# Mutating an antibody Fv against a Leptomonas DUF306 domain-containing protein

The target, a DUF306 domain-containing protein from Leptomonas (possibly a single domain of it), has this sequence: MKMSILFDKYNVEEFDSAPFTEHATVVFTKGEIGMMGLHAKVANVMSGDLHDQNHVLKGLVISTMMYGTETQMELERALSHGCDSGMAYKLRGGKVTLTTDSHTIVLTPQ

The starting Fv, with its heavy and light chains each numbered sequentially, is: VH: EVKLEESGGGLVQPGGSMKLSCAASGFTFDLAVMDWVRQSPEKGLEWVAEILIKDRNYATNYAESVKGRFTISRDDSRSVVYLQMNNLKPEDTGIYYCTGDYFKYWGQGTTLTVSS VL: DIVLTQSPASLAVSLGQRATISCRASESVDFMGINALNWFQQKAGQPPKFLIYAASNLISGVPARFSGSGSGTDFSLIIHPVEEDDTAVYFCQQTVKAVKTFGGGTKLEIK

A model of the two together, with the target as the first chain:
């Protein structure tokens, strides 16, 4: 499974098995060789450069510094930490499930 | 592969106007926060303005020293960011850098000189 | 506006030694546990290059001999071992507020 199958625009559908009711998006783009760009829009605009090692995404994320709702800030922390520590991914039925050491995030194609 | 190319600098008299452009390629421009940063011997690096993305209503922020005189804008279909500068002052003199994707990418700069 | 004060204004370091550059902020740059303090390198005739994000995170492709530390108002950039290619001016930047500011720069020369 190549990470290029993830290249698309997604809405965040679920966070930790609950519907995510705020509008939030994740976009995976082609990056430099062996890398994938992540752009997330929650309260902040977040930008990451990720590599894939055995279906685990890992890399640095930078973002704007703006307060959002508590639920938005929780998702942003989960994404940032997940990129730093590693996020396993699974594609099933068009949905992408990201699994970190402490969170799950379900993405649906726009 | 990422390129940012500023243009539009030059010599202008105090009180005059100038519009800078920055052409971008090699990254997903419509997802990137864009900024202008200027540099002079007197003030060093000085952040000037930012413009967010469409999903954030293209919200803008400005340094106090340029607020009301400068306008940042973007055209996502052309991958260009602009800086309209009005009522220019000698202290606006410097090299103007276009920087993209929240300071990841930088152009080579274009020089603005505001002098009689 | 948050004022960033760098010290020293310049330093000369022998090849292979340690260079330490300080940045002090006039108020905390902490945003919910993230220190929004960045470091840039600028070589003569070039634009700034992003080195370190959020006090200590190396941008992709930056050599591991660069490191950053600190929290709140006091931060350091450490280069060890120093190489000839490190001759540059180094700037800190805060992005904790909507109005971003840079430090005055520290010139590093290799002897």
């Amino acid at each position: 499974m190549k990470m290029s199958i993830l290249f698309d625009k997604y809405n965040v559908e679920e966070f930790d098995s609950a519907p995510f009711t705020e509008h939030a998006t994740v976009v995976f783009t082609k990056g430099e060789i062996g890398m994938m760009g992540l752009h997330a829009k929650v309260a902040n605009v977040m930008s990451g450069d990720l590599h894939d090692q055995n279906h685990v995404l890992k890399g640095l994320v930078i973002s704007t510094m703006m307060y959002g709702t508590e639920t938005q800030m929780e998702l942003e922390r989960a994404l940032s930490h997940g990129c730093d520590s590693g996020m396993a991914y699974k594609l099933r039925g068009g949905k992408v499930t990201l699994t970190t050491d402490s969170h799950t995030i379900v993405l649906t194609p726009q | 592969e990422v390129k940012l190319e500023e243009s539009g600098g030059g010599l202008v008299q105090p009180g005059g106007s100038m519009k800078l452009s920055c052409a971008a390629s090699g990254f997903t421009f419509d997802l990137a926060v864009m900024d202008w940063v200027r540099q002079s011997p007197e003030k060093g690096l000085e952040w000037v303005a930012e413009i967010l993305i469409k999903d954030r209503n293209y919200a803008t922020n400005y340094a106090e020293s340029v607020k009301g005189r400068f306008t940042i804008s973007r055209d996502d279909s052309r991958s260009v960011v602009y800086l309209q500068m009005n009522n220019l002052k000698p202290e606006d003199t410097g090299i103007y850098y276009c920087t993209g994707d929240y300071f990841k990418y930088w152009g080579q700069g274009t020089t603005l000189t505001v002098s009689s | 506006d948050i004022v960033l004060t760098q010290s020293p204004a310049s330093l000369a370091v022998s090849l292979g030694q340690r260079a330490t550059i300080s940045c002090r902020a006039s108020e905390s740059v902490d945003f919910m546990g993230i220190n929004a303090l960045n470091w840039f390198q600028q070589k003569a005739g070039q634009p700034p290059k992003f080195l370190i994000y959020a006090a200590s995170n190396l941008i992709s492709g930056v050599p591991a001999r660069f490191s950053g530390s600190g929290s709140g108002t006091d931060f350091s950039l450490i280069i060890h071992p120093v190489e000839e290619d490190d001759t540059a001016v180094y700037f800190c930047q805060q992005t904790v507020k909507a109005v971003k500011t840079f430090g005055g720069g520290t010139k590093l020369e290799i002897k």

Every structure and outcome described here is a model's prediction, and none comes from an experiment.

## Heavy Ile53Lys

The predicted verdict on heavy Ile53Lys is greatly reduced binding. In the starting design, our first reference, this CDR-H2 isoleucine rests against target Val45. The mutant cannot be placed reliably, so any explanation is an inference: lysine probably suits that nonpolar contact poorly, and it brings positive charge near target Lys41. Isoleucine stays.

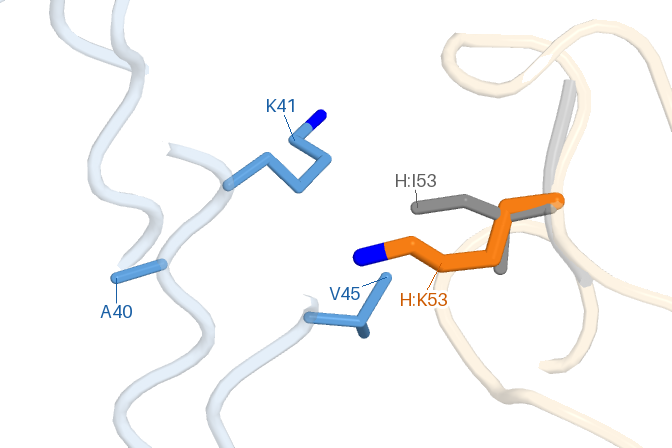
Heavy Ile53Lys overlaid on the reference pose, with the old side chain gray, the new one orange, and target Ala40, Lys41 and Val45 blue. Each close-up shows one of several predicted models, with close polar atoms joined by dashes; the discussion ignores those that don't recur across predictions.

## Heavy Leu31Gln

If you make heavy Leu31Gln, predicted binding goes down sharply. The CDR-H1 leucine lies against Val27 and His39 on the target's strands, while the mutant has no dependable pose. Glutamine is similar in size but ends in a polar amide, which suggests that this spot needs a hydrophobic side chain. The reference stands.

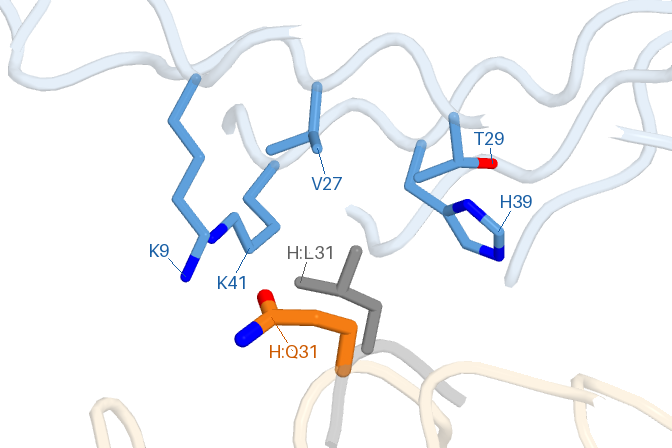
Heavy Leu31Gln overlaid on the reference pose, near target Lys9, Val27, Thr29, His39 and Lys41.

## Heavy Tyr102Ser

For heavy Tyr102Ser, the computed binding verdict is much worse. The CDR-H3 tyrosine covers target Ile62, Ser63 and Thr64, and with serine in its place the modelled complex becomes uncertain. A small polar side chain probably leaves this stretch of strand uncovered. The mutation is dropped.

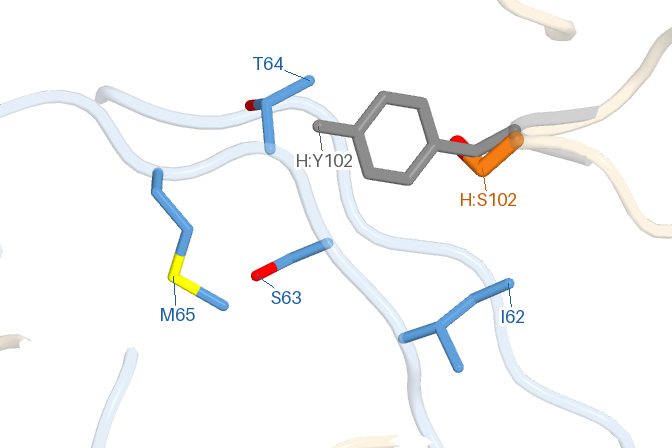
Heavy Tyr102Ser overlaid on the reference pose, beside target Ile62, Ser63, Thr64 and Met65.

## Heavy Leu31Ser

After heavy Leu31Ser, predicted affinity is far lower. Again no trustworthy pose emerges. Serine is polar, like glutamine, and also short, so it is unlikely to replace leucine's packing against target Val27 and His39. Leucine is kept.

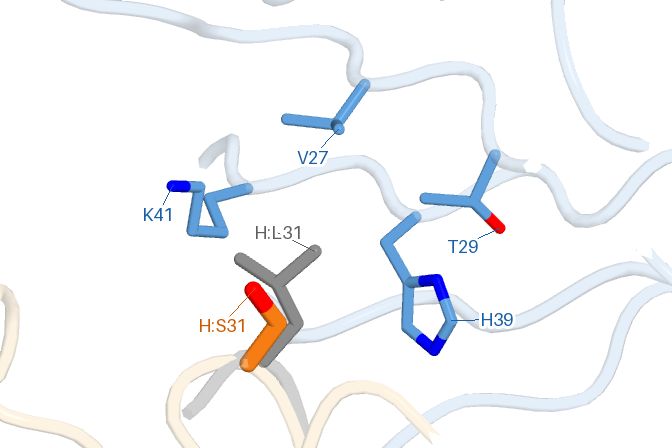
Heavy Leu31Ser overlaid on the reference pose, near target Val27, Thr29, His39 and Lys41.

## Heavy Tyr102Leu

With heavy Tyr102Leu, the modelled association improves greatly. Leucine keeps the contacts with target Ile62 and Ser63 but gives up Thr64. Elsewhere, heavy Asp101 now presses against target His39, and light Tyr53 reaches target Met65.

Set this beside serine at the same position: simply removing the ring does not help. A plausible reading is that leucine preserves hydrophobic cover while letting its neighbours settle closer to the target. This mutant becomes the reference.

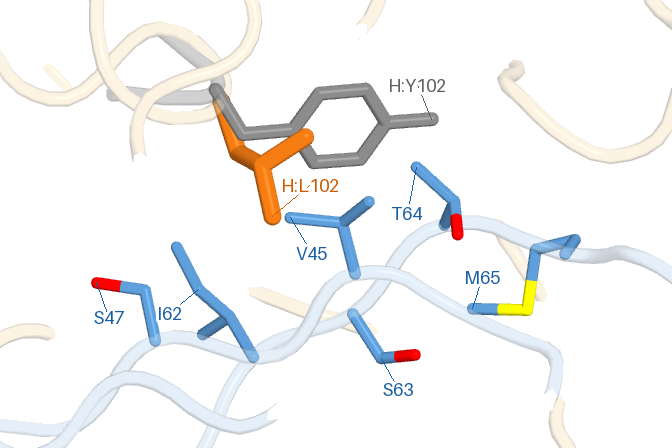
Heavy Tyr102Leu with target Val45, Ser47, Ile62, Ser63, Thr64 and Met65.

## Heavy Arg56Ser

Carrying heavy Arg56Ser, the binder is predicted to bind better than the reference. The CDR-H2 arginine lies against target Lys41 and Met66 and hydrogen-bonds to the backbone of Ala43, whereas serine only grazes Lys41 and Val45. Heavy Thr28 gains contact with target His39, and light Phe31 with target Met73, while heavy Asp101 loses both its hydrogen bond and its packing with His39.

A side chain can make contacts and still be a liability. Here, arginine's positive charge beside target Lys41 may cost more than its contacts return. The new reference carries both heavy Tyr102Leu and heavy Arg56Ser.

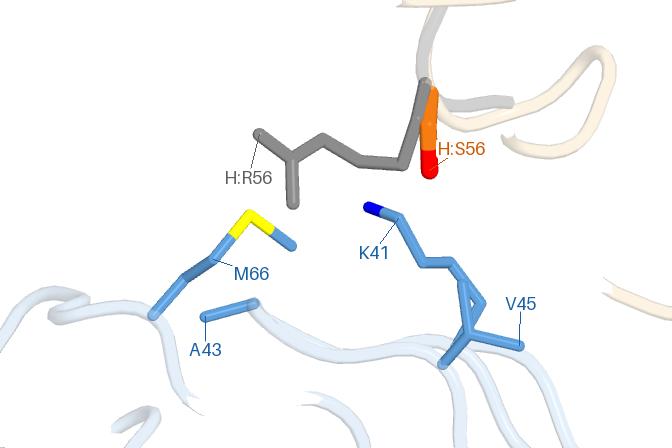
Heavy Arg56Ser with target Lys41, Ala43, Val45 and Met66.

## Light Tyr53Trp

The predicted verdict on light Tyr53Trp is essentially unchanged binding. At this framework position, either ring sits against target Leu60, Ile62 and Met65, but tryptophan loses tyrosine's hydrogen bond to the backbone of target Ser63. That bond may contribute little, or the larger ring may make up for it. Tyrosine stays.

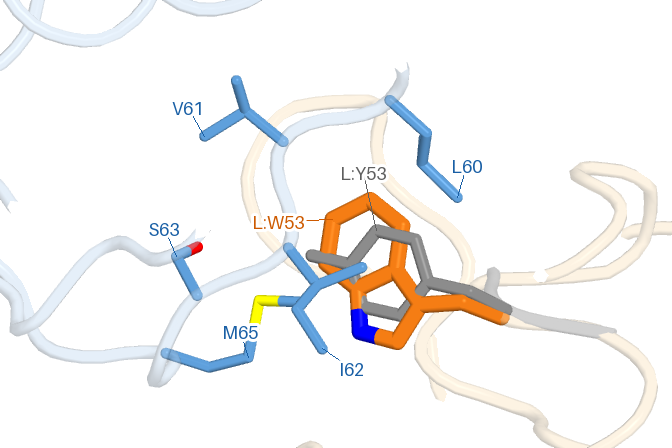
Light Tyr53Trp with target Leu60, Val61, Ile62, Ser63 and Met65.

## Heavy Ser56Met

If you make heavy Ser56Met, predicted binding stays about where it is. Methionine reaches further than serine and settles against target Lys41 and Met66, but heavy Leu52 loses its own contact with Met66, so the changes may cancel. Tolerance of a long, neutral side chain supports the idea that arginine's drawback is charge rather than length. The reference keeps serine.

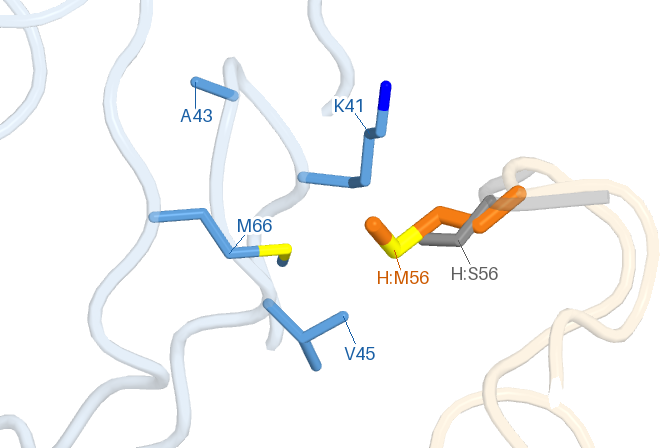
Heavy Ser56Met with target Lys41, Ala43, Val45 and Met66.

## Heavy Leu52Met

For heavy Leu52Met, computed binding is steady. This CDR-H2 side chain moves its contact from target Met66 to target Val45. Trading one hydrophobic partner for another appears to be a roughly even exchange, and the mutation is not carried forward.

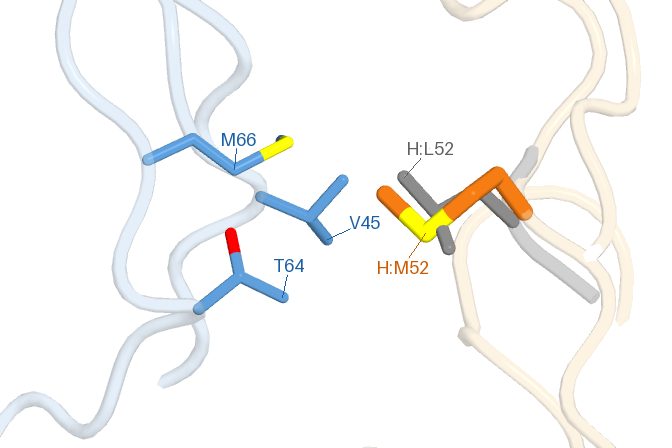
Heavy Leu52Met with target Val45, Thr64 and Met66.

## Light Phe31Ser

After light Phe31Ser, predicted affinity is about the same. The CDR-L1 phenylalanine spreads across target Met65, Met66, Tyr67 and Met73. Serine replaces that packing with a hydrogen bond to Tyr67, and light Tyr53 also loses touch with target Met65.

You might expect a penalty for giving up so much nonpolar contact. The new hydrogen bond may compensate in part, but the contacts do not fully explain the result. Phenylalanine remains in the reference.

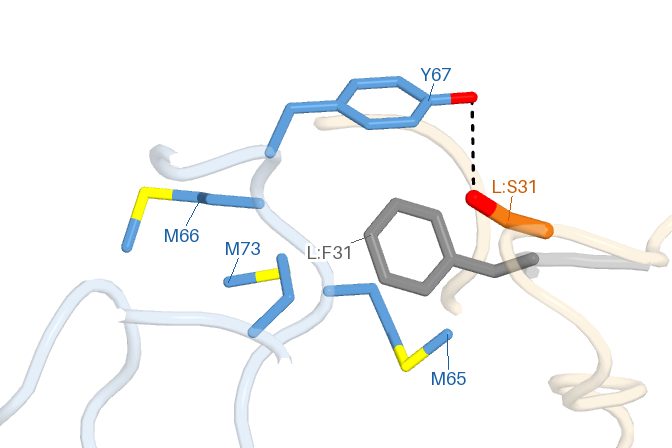
Light Phe31Ser with target Met65, Met66, Tyr67 and Met73.

## Heavy Leu31Ile

With heavy Leu31Ile, the modelled association seems to hold. Isoleucine meets target Val27 and His39, as leucine does. Heavy Asp30 gains a salt bridge to target Lys9, and heavy Asp55 and Asp101 gain hydrogen bonds to target Thr25 and His39, respectively. Meanwhile, heavy Thr28 parts from target His39, and light Phe31 from target Met73.

These shifts bring no clear net gain, so leucine stays. Taken with glutamine and serine, the result suggests that hydrophobic character matters more here than exact branching.

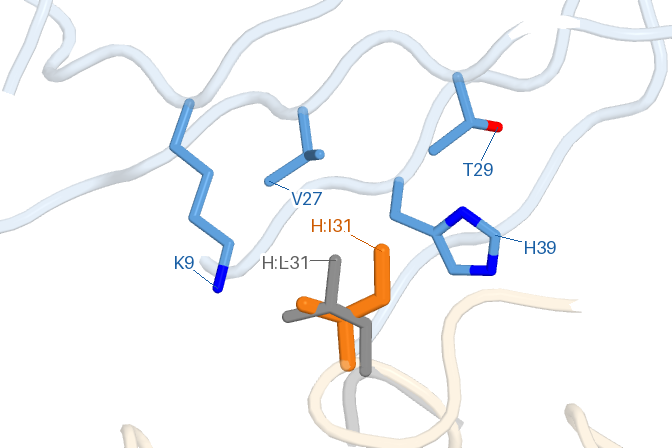
Heavy Leu31Ile with target Lys9, Val27, Thr29 and His39.

## Heavy Asp55Glu

Carrying heavy Asp55Glu, the binder is expected to bind about as well as the reference. The CDR-H2 aspartate hydrogen-bonds to target His23 and leans on Lys41. The longer glutamate keeps the Lys41 contact but bonds to and packs against target Thr25 instead, while heavy Thr28 loses contact with target His39. Both acids put negative charge near the lysine, which may be why they behave alike. Aspartate is retained.

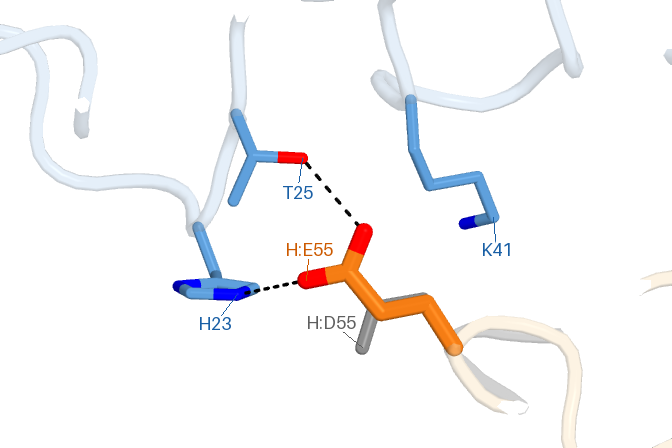
Heavy Asp55Glu with target His23, Thr25 and Lys41.

## Light Met32Tyr

The predicted verdict on light Met32Tyr is little change in binding. Methionine and tyrosine both contact target Tyr67 and Met73 from this CDR-L1 position. The ring finds no new partner and apparently does the same job, so the reference is unchanged.

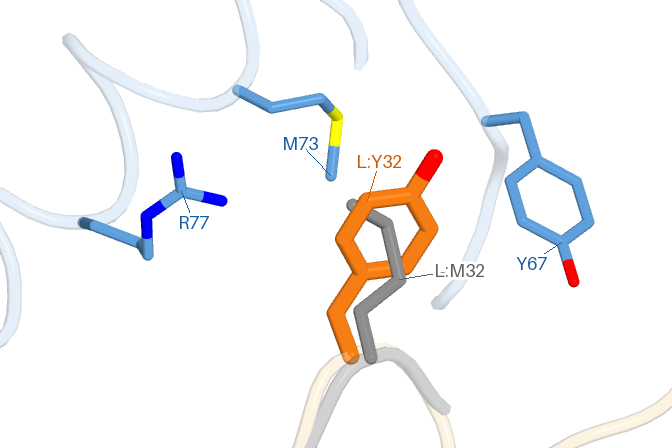
Light Met32Tyr with target Tyr67, Met73 and Arg77.

## Light Met32Arg

If you make light Met32Arg, predicted binding roughly stays put. Arginine keeps the packing against target Tyr67 and Met73 and adds a salt bridge to target Glu70, but it also comes close to target Arg77. Attraction and repulsion may offset each other, so check the surrounding charges before crediting a new salt bridge. Methionine stays.

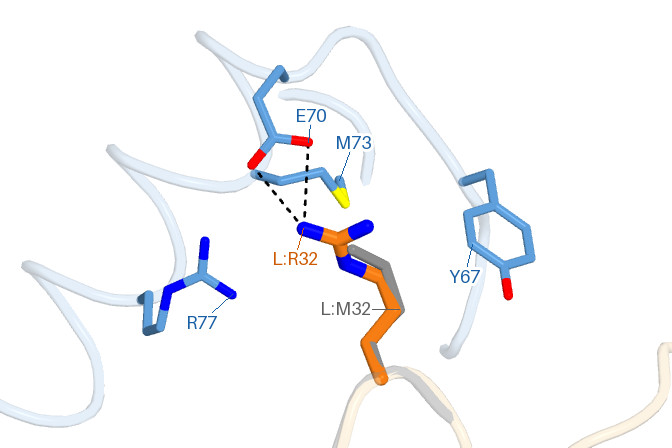
Light Met32Arg with target Tyr67, Glu70, Met73 and Arg77.

## Heavy Ser56Gly

For heavy Ser56Gly, the computed binding verdict is steady. Serine only brushes target Lys41 and Val45, and glycine retains just a faint contact with Lys41. Heavy Asp55 gains a hydrogen bond to target Thr25, while heavy Thr28 slips away from target His39. With glycine, serine and methionine performing alike, the earlier gain probably comes from removing arginine rather than from anything serine adds. Serine is kept.

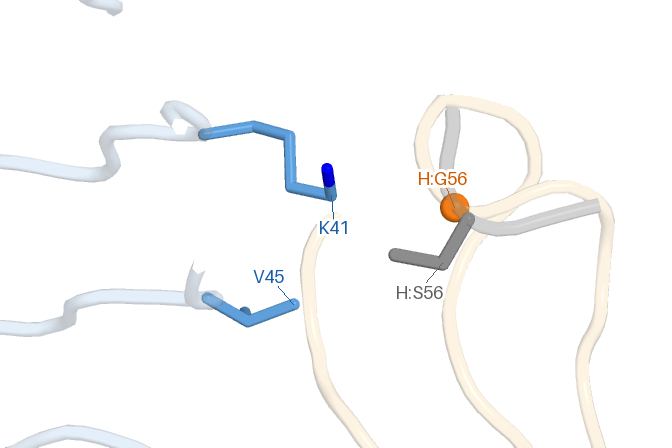
Heavy Ser56Gly with target Lys41 and Val45.

## The final design

The best design carries heavy Arg56Ser and heavy Tyr102Leu, with the light chain unchanged. It is predicted to bind far better than the starting Fv, and its interface is modelled with confidence.

Its sequence is: VH: EVKLEESGGGLVQPGGSMKLSCAASGFTFDLAVMDWVRQSPEKGLEWVAEILIKDSNYATNYAESVKGRFTISRDDSRSVVYLQMNNLKPEDTGIYYCTGDLFKYWGQGTTLTVSS VL: DIVLTQSPASLAVSLGQRATISCRASESVDFMGINALNWFQQKAGQPPKFLIYAASNLISGVPARFSGSGSGTDFSLIIHPVEEDDTAVYFCQQTVKAVKTFGGGTKLEIK

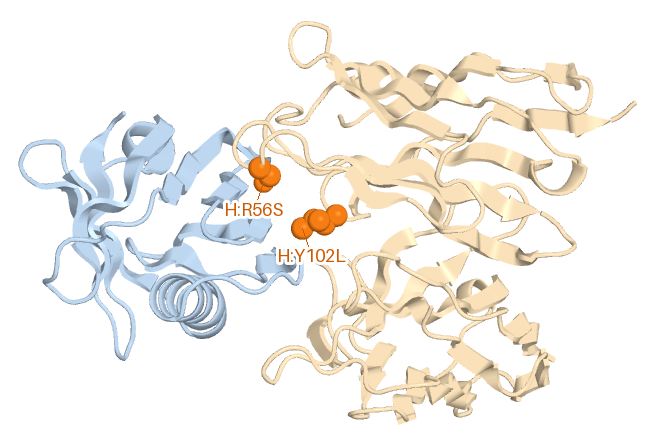
The whole final complex, with the target pale blue, the binder pale orange, and heavy Ser56 and Leu102 as orange spheres.

## What this target wants from a binder

The predictions favor medium-sized hydrophobic side chains against the target's strands: leucine or isoleucine at heavy 31 for Val27 and His39, isoleucine at heavy 53 for Val45, and leucine rather than tyrosine at heavy 102 for Ile62 and Ser63. Near target Lys41, they favor an uncharged residue at heavy 56 and accept either acid at heavy 55.

In the final model, heavy Asp101 and Lys104 hydrogen-bond to target Ser47, and Lys104 also forms a salt bridge with target Asp49, although no mutant tests their importance. The light chain covers target Leu60, Ile62, the Met65 to Tyr67 loop and Met73. It appears more forgiving, accepting tyrosine or tryptophan at light 53, phenylalanine or serine at light 31, and methionine, tyrosine or arginine at light 32.

The predictions argue against polar replacements at heavy 31, serine at heavy 102, and positive charge at heavy 53 or 56. They favor keeping the hydrophobic contacts on the strands intact, while extra hydrogen bonds and salt bridges around them bring no clear gain in these mutants.